Designing a minibinder against PqqD

The chemical problem at this site is to cover exposed hydrophobic side chains on a set of strands while accommodating the polar backbone and charged groups beside them. The target is coenzyme PQQ synthesis protein D (PqqD) from Acidobacteriaceae, and the binder is an 85-residue minibinder that meets it with two helices. All structures and binding changes here are computed, with nothing measured in the lab.

Target sequence: MLTGNTTVQRVSHTIDAEFQDSLIMLDPVRGKYLALNAVGRRIWQLLEEPTTVDRLSATLLMEFDVPPTTCLDETRQLLERLSALELLQIDSHG

Starting binder: SDEEIAEIYSKLAENLFIDFKKAIKQTRRTKKKDEAEKIVKQLINTFSTFARKLKKQLKKKLADNKELLDEVINKIDELLEELKQ

Modelled complex:
């Protein structure tokens, strides 16, 4: 489980393209792809530079009309999914 | 290996083609003609972007295997042209 001050950053080997509000992401290393909705696309953009779960959630609360606890929970769930797919670098100095 | 890279990229392109073709077919079946053709154009443009980016990576990864590189690039180009029909 990611803590709010855990530093995360996306990997750089993926290929992506936008379709409407969604982002389609290809992982040529594993031969797979996935789609992210508008919120997930924004999270992926913010992950270009190292950041924390708390900073991501705070930014999303400013940009989207969602309840704060829901925003944090869904941000963590997406980040855990990206980590399981080996698309996320995690600095868990803990 | 070169053969594993070529297979992964070919399979990605084929699977994307299948999904994009299904999306085009469903769009034309469920939307009004003018709206459907606008969305279909967007889908084709998105696939074309993937084709270009995949070919760019292949040229780097298969630089020393021109015959295999050309084979995969031709396959991707054929998929894009078929999608446009």
């Amino acid at each position: 489980m990611l803590t709010g001050n855990t530093t995360v950053q996306r990997v750089s080997h993926t290929i992506d393209a936008e379709f409407q509000d969604s982002l389609i992401m290809l992982d040529p290393v594993r031969g797979k792809y996935l789609a992210l909705n508008a919120v997930g696309r924004r999270i992926w953009q913010l992950l270009e530079e190292p950041t924390t779960v708390d900073r991501l959630s705070a930014t999303l609360l400013m940009e989207f009309d969602v309840p704060p606890t829901t925003c944090l929970d869904e941000t963590r769930q997406l980040l855990e999914r990206l980590s399981a797919l080996e698309l996320l670098q995690i600095d868990s100095h803990g | 290996s070169d053969e594993e890279i070529a297979e992964i990229y070919s399979k990605l392109a084929e699977n994307l083609f299948i999904d994009f073709k299904k999306a085009i077919k469903q769009t034309r079946r469920t939307k009004k003609k003018d709206e459907a053709e606008k969305i279909v154009k967007q889908l084709i443009n998105t696939f074309s972007t993937f084709a270009r980016k995949l070919k760019k990576q292949l040229k780097k990864k298969l630089a020393d295997n021109k015959e295999l590189l050309d084979e995969v690039i031709n396959k991707i180009d054929e998929l894009l042209e078929e999608l446009k029909q």

Each trial mutates the reference, meaning the best design so far, and is compared with it. Mutations are always in the binder, and three-letter residue names belong to the target unless marked as the binder's.

1. Tyrosine 9 to valine, glutamine 42 to phenylalanine and threonine 49 to isoleucine. The tyrosine rests on Pro28, the glutamine lies against Phe19 and hydrogen-bonds to Gln20, and the threonine touches Ala17. Modelling the trio suggests much poorer binding. No reliable complex emerges. Phenylalanine cannot keep the bond to Gln20, but any of the three could be responsible.

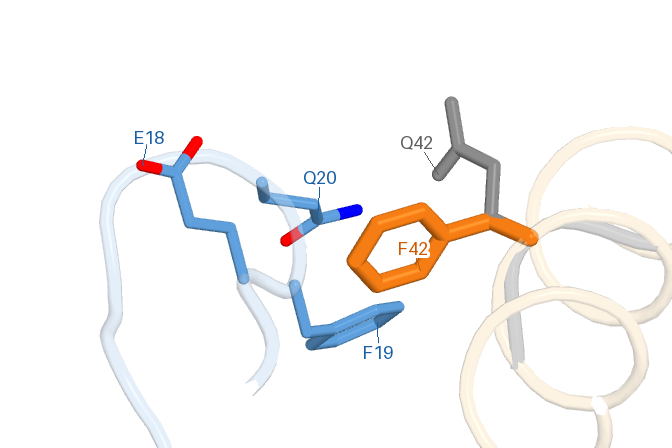
Glutamine 42 to phenylalanine near target Phe19 and Gln20, overlaid on the earlier pose, with the old side chain gray, the new one orange and target residues blue. Each close-up shows one of several predicted models, with close polar atoms joined by dashes; a bond that most other predictions lack is treated as absent in the text.

2. Leucine 12 to threonine, phenylalanine 50 to arginine and leucine 54 to methionine. Leucine 12 touches Pro28, Lys32 and Tyr33, the phenylalanine spans Ile15, Asp16, Ala17, Ile24 and Leu26, and leucine 54 meets Ile15 and Leu26. With these included, the binder is predicted to fall far behind the reference. Its placement becomes uncertain. Burying arginine in a largely hydrophobic patch is a plausible cause, though it is not tested alone.

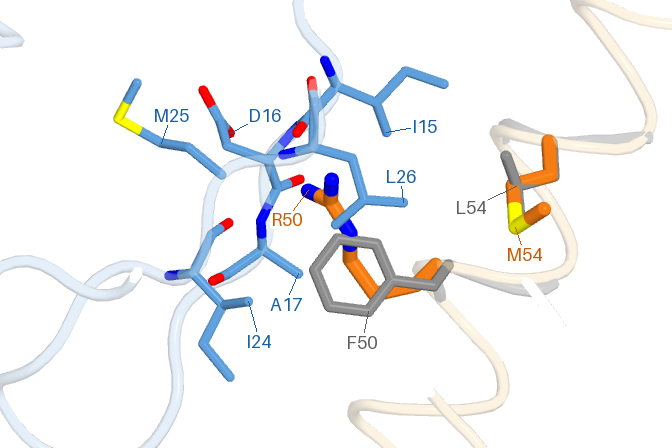
Phenylalanine 50 to arginine and leucine 54 to methionine near target Ile15, Ile24 and Leu26, overlaid on the earlier pose.

3. Asparagine 15 to valine, leucine 54 to isoleucine and glutamine 57 to arginine. The asparagine grazes Tyr33, the leucine contacts Ile15 and Leu26, and the glutamine leans on Ile15. I'd call this set a winner for predicted binding, and it becomes the reference. Valine packs against Tyr33, isoleucine keeps Leu26, and arginine holds Ile15 while hydrogen-bonding to the backbone of His13 and Thr14. The binder's Ile8 also gains contact with Pro28, and its Lys53 forms a salt bridge with Asp16. Added packing and polar anchoring may both contribute.

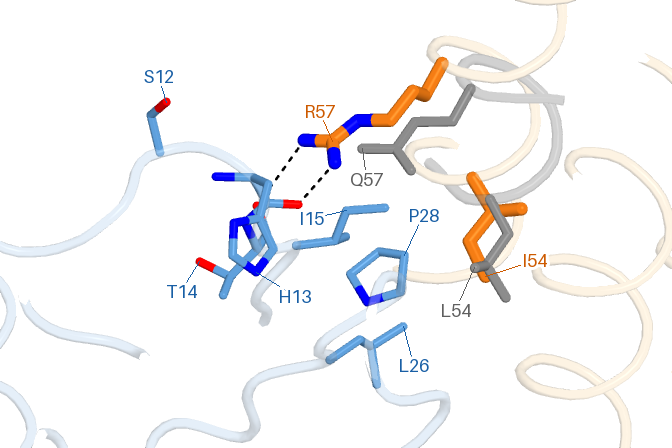
Glutamine 57 to arginine and leucine 54 to isoleucine, with target His13, Thr14, Ile15 and Leu26.

4. Isoleucine 8 to phenylalanine, leucine 43 to valine and isoleucine 54 back to leucine. The old residues contact Pro28, Phe19 and Leu26, respectively. The calculation suggests far weaker binding. There is no dependable pose to inspect, so crowding at Pro28 and lost reach toward Phe19 are only guesses.

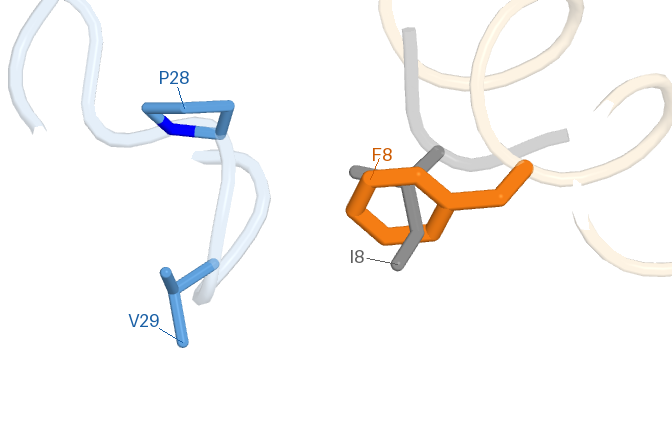
Isoleucine 8 to phenylalanine beside target Pro28 and Val29.

5. Isoleucine 8 to tyrosine, on its own. This first-helix isoleucine sits against Pro28 in a target loop. With tyrosine there, the binder is expected to underperform the reference badly. The new residue packs against Pro28 and Val29 and hydrogen-bonds to their backbone, but the binder's Leu12 loses Lys32 and its Val15 loses Tyr33. The ring probably gains its contacts by shifting the rest of the helix.

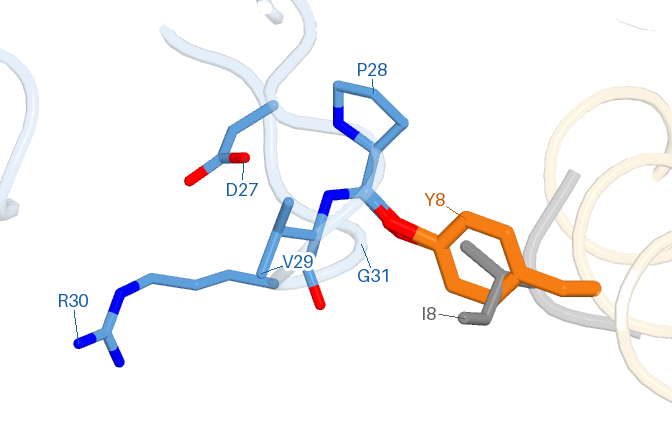
Isoleucine 8 to tyrosine at the target loop containing Pro28 and Val29.

6. Glutamine 42 to glutamate. The glutamine, on the second helix, touches Phe19 and hydrogen-bonds to Gln20. I'd call this neutral for predicted binding, and the reference stays. Glutamate keeps both interactions, presumably because it has nearly the same shape and can still accept a hydrogen bond.

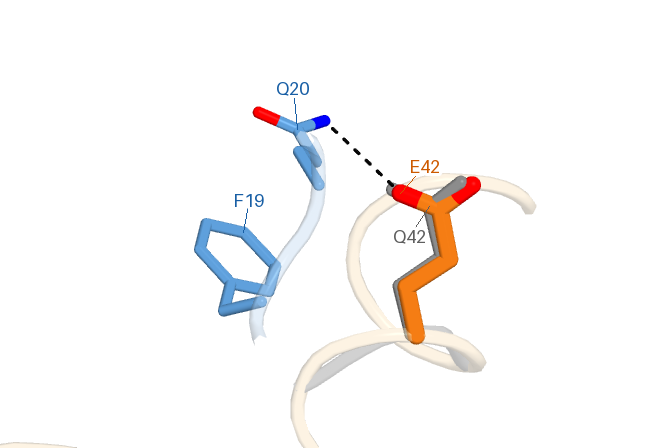
Glutamine 42 to glutamate, with target Phe19 and Gln20.

7. Leucine 12 to tyrosine. In the current reference, this leucine nestles among Leu26, Pro28, Gly31 and Lys32. Modelling the mutation suggests much poorer binding. Tyrosine keeps much of that packing and hydrogen-bonds to the backbone of Asp27 and Lys32, while the binder's Val15 comes away from Tyr33. As at position 8, extra bonds apparently fail to pay for the bulk.

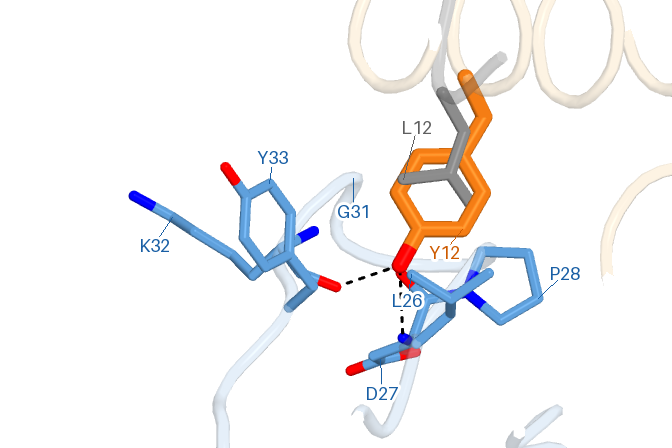
Leucine 12 to tyrosine among target Leu26, Asp27, Pro28, Gly31 and Lys32.

8. Isoleucine 8 to leucine, leucine 16 to phenylalanine and aspartate 19 to glutamate. The isoleucine contacts Pro28, the leucine covers Leu26 and Tyr33, and the aspartate both touches and hydrogen-bonds to Tyr33. Carrying all three, the binder is predicted to trail the reference by a wide margin. Phenylalanine adds Ile24 and glutamate preserves the Tyr33 interactions, but the new leucine only brushes Pro28. The binder's Leu12 also loses Lys32, and its Ile54 loses Leu26, suggesting a disturbed fit across both helices.

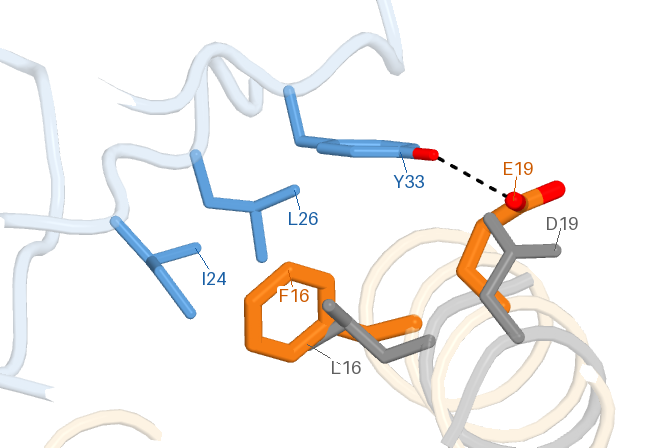
Leucine 16 to phenylalanine and aspartate 19 to glutamate, with target Ile24, Leu26 and Tyr33.

9. Arginine 57 to leucine. The arginine lies along Ile15 and bonds to the backbone of His13 and Thr14. I'd call this a heavy loser for predicted binding. Leucine keeps Ile15 but cannot make those hydrogen bonds. The binder's Lys53 loses its salt bridge and its Ile54 loses Leu26, so arginine likely anchors this stretch of helix.

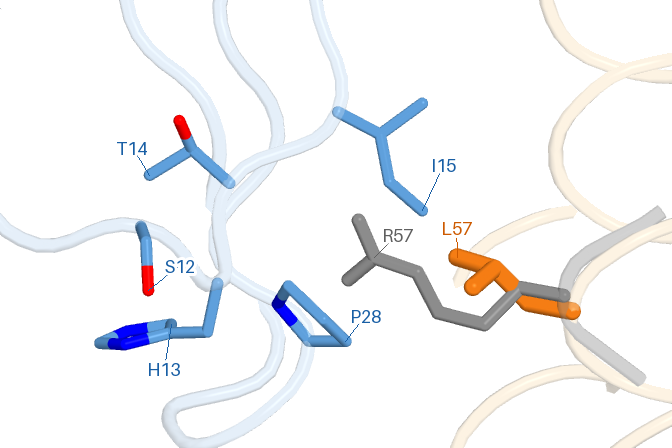
Arginine 57 to leucine beside target His13, Thr14 and Ile15.

10. Leucine 16 to glutamine. The leucine covers Leu26 and Tyr33. The calculation suggests far weaker binding. The binder finds no convincing position, probably because an amide between these side chains gives up water without gaining good partners.

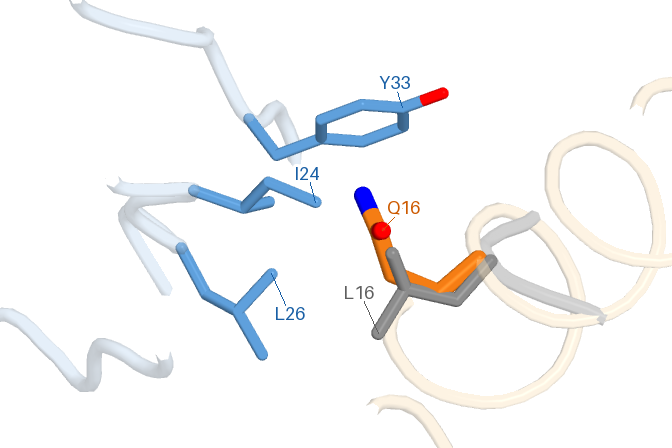
Leucine 16 to glutamine near target Ile24, Leu26 and Tyr33, overlaid on the earlier pose.

11. Threonine 46 to valine, threonine 49 to leucine and arginine 57 back to glutamine. Threonine 46 hydrogen-bonds to the Glu18 backbone, threonine 49 touches Ala17, and the arginine holds His13, Thr14 and Ile15. With these included, the binder is expected to underperform the reference. Valine packs against Phe19, leucine hardly reaches Ala17, and glutamine keeps only Ile15. The binder's Lys53 also loses its backbone bond and salt bridge to Asp16. The loss of polar anchors along this edge is the likely cost.

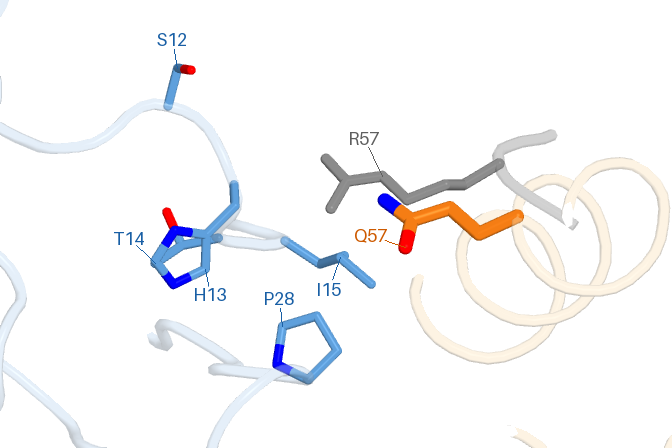
Arginine 57 to glutamine, with target His13, Thr14 and Ile15.

12. Arginine 57 to methionine. The starting contacts are again Ile15 and the backbone of His13 and Thr14. I'd call this a major loser for modelled binding. Methionine makes no lasting contact with the target. A long, flexible chain seems insufficient without arginine's hydrogen-bond donors.

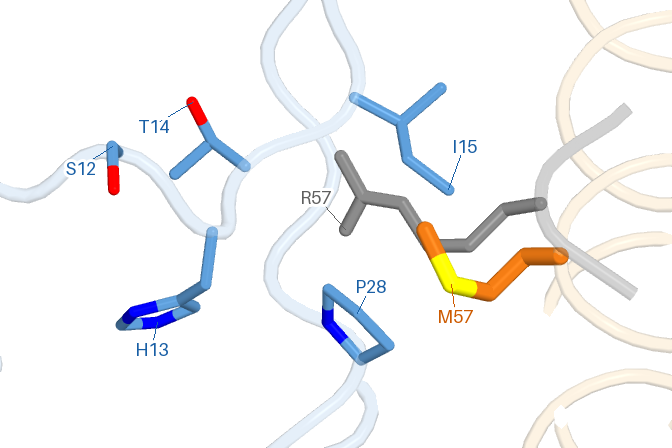
Arginine 57 to methionine near target His13, Thr14 and Ile15.

13. Phenylalanine 20 to glutamine. This first-helix ring rests on Ile24. Modelling the swap suggests much poorer binding. Glutamine fails to hold the target, the binder's Leu16 loses Leu26, and its Lys53 loses the salt bridge. The ring may therefore support the interface well beyond its own contact.

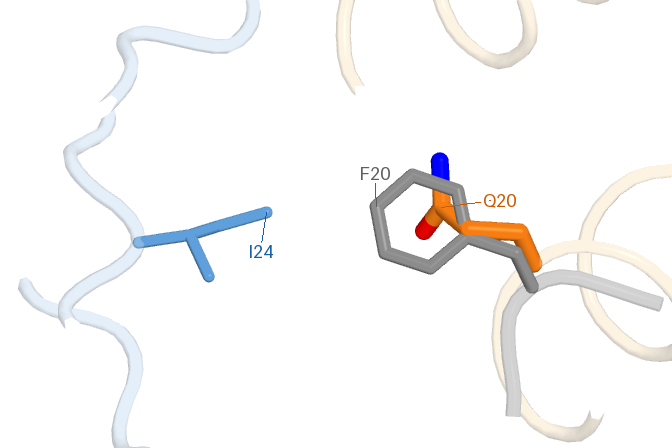
Phenylalanine 20 to glutamine beside target Ile24.

14. Phenylalanine 50 to glutamine. The ring lies across Ile15, Asp16, Ala17, Ile24 and Leu26. With glutamine in its place, the binder is predicted to fall far short of the reference. No trustworthy complex forms, which fits a need for nonpolar cover at the center of the site.

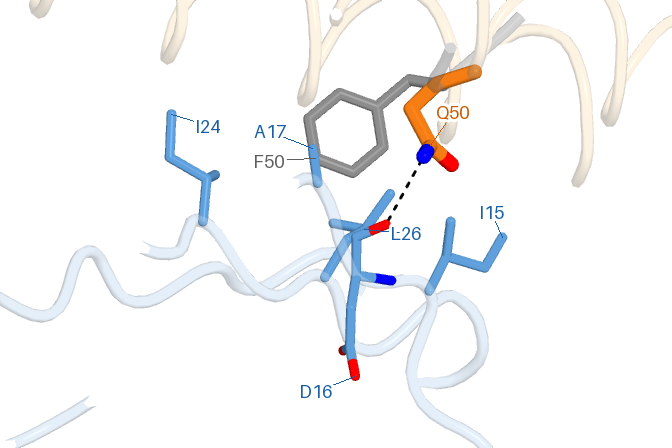
Phenylalanine 50 to glutamine, with target Ile15, Ala17, Ile24 and Leu26.

15. Isoleucine 8 to phenylalanine, isoleucine 39 to valine and lysine 53 to arginine. Isoleucine 8 contacts Pro28, isoleucine 39 skims Phe19 and Gln20, and the lysine touches Ile15 while engaging both the backbone and the charge of Asp16. I'd call the combination a severe loser for predicted binding. The pose is unresolved. Trials 4 and 5 make a ring at position 8 a suspect, but the other mutations cannot be cleared.

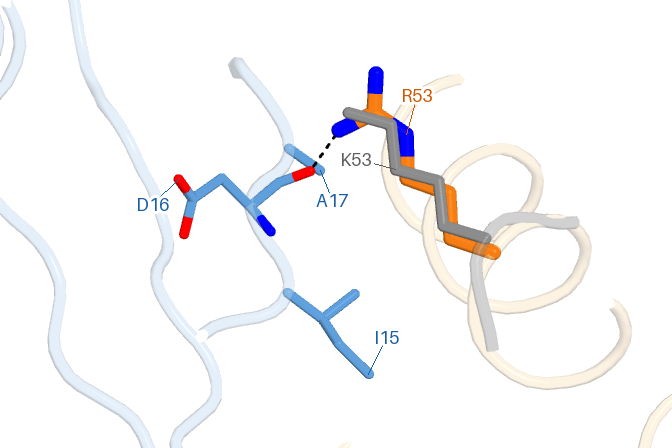
Lysine 53 to arginine near target Ile15, Asp16 and Ala17.

16. Serine 10 to lysine, phenylalanine 17 to tyrosine and aspartate 19 to serine. The first two have no persistent target contact, while the aspartate packs against and hydrogen-bonds to Tyr33. The calculation suggests poorer binding. The new serine keeps the bond but loses the packing, and the other two still sit clear of the target. That lost packing may matter, as may changes within the binder.

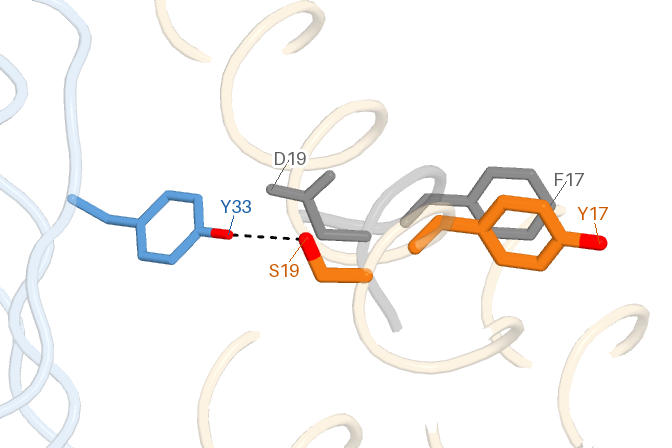
Aspartate 19 to serine and phenylalanine 17 to tyrosine, with target Tyr33.

17. Phenylalanine 50 to leucine. The ring covers Ile15, Asp16, Ala17, Ile24 and Leu26. With leucine there, the binder is predicted to outbind the reference, and the mutation is kept. Leucine gives up Ile15 and retains the rest. The contacts alone don't explain the gain, though a smaller hydrophobic side chain may let the helix sit more comfortably.

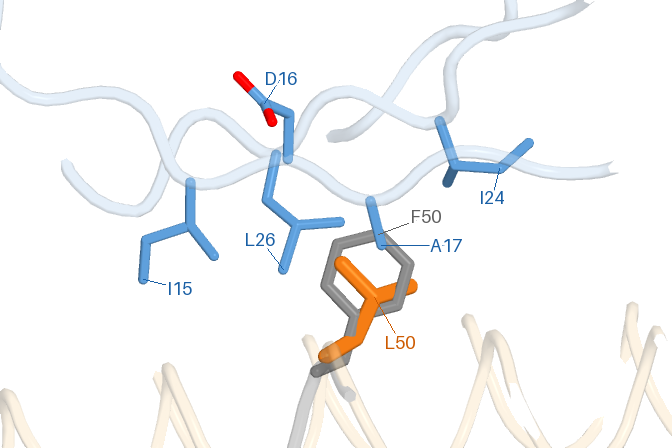
Phenylalanine 50 to leucine, with target Ile15, Asp16, Ala17, Ile24 and Leu26.

The best design overall comes from trial 17 and carries asparagine 15 to valine, phenylalanine 50 to leucine, leucine 54 to isoleucine and glutamine 57 to arginine. It is predicted to bind far better than the starting design, with a confidently modelled interface.

Final binder: SDEEIAEIYSKLAEVLFIDFKKAIKQTRRTKKKDEAEKIVKQLINTFSTLARKIKKRLKKKLADNKELLDEVINKIDELLEELKQ

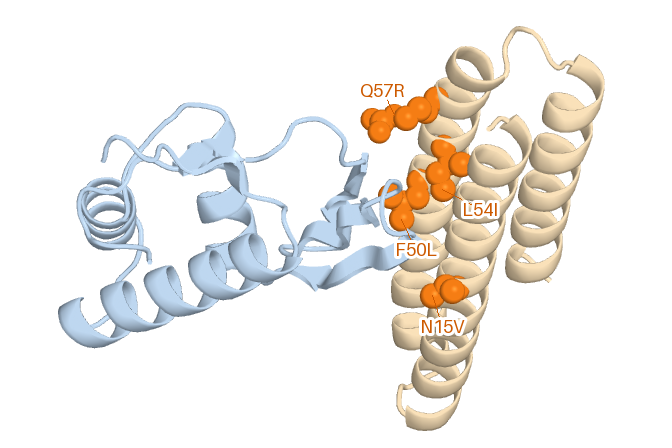
The whole final complex, with the target pale blue, the binder pale orange and side chains that differ from the start as orange spheres.

The predictions favor a well-fitted hydrophobic center. The binder's Leu16, Phe20, Leu50 and Ile54 cover the target's Ile24 and Leu26 between them, with leucine preferred to phenylalanine at 50. The binder's Ile8 and Leu12 suit the Pro28 loop, and its Val15 and Asp19 meet Tyr33, although those two are only tested alongside other mutations.

Along the edge, the predictions favor hydrogen-bond donors that reach the target's backbone. The best supported is the binder's Arg57 at His13 and Thr14, with less direct evidence for its Lys53 at Asp16 and Thr46 at Glu18. Position 42 accepts glutamine or glutamate. The changes to avoid are aromatic rings at 8, tyrosine at 12, polar replacements at 16, 20 and 50, and purely hydrophobic side chains at 57.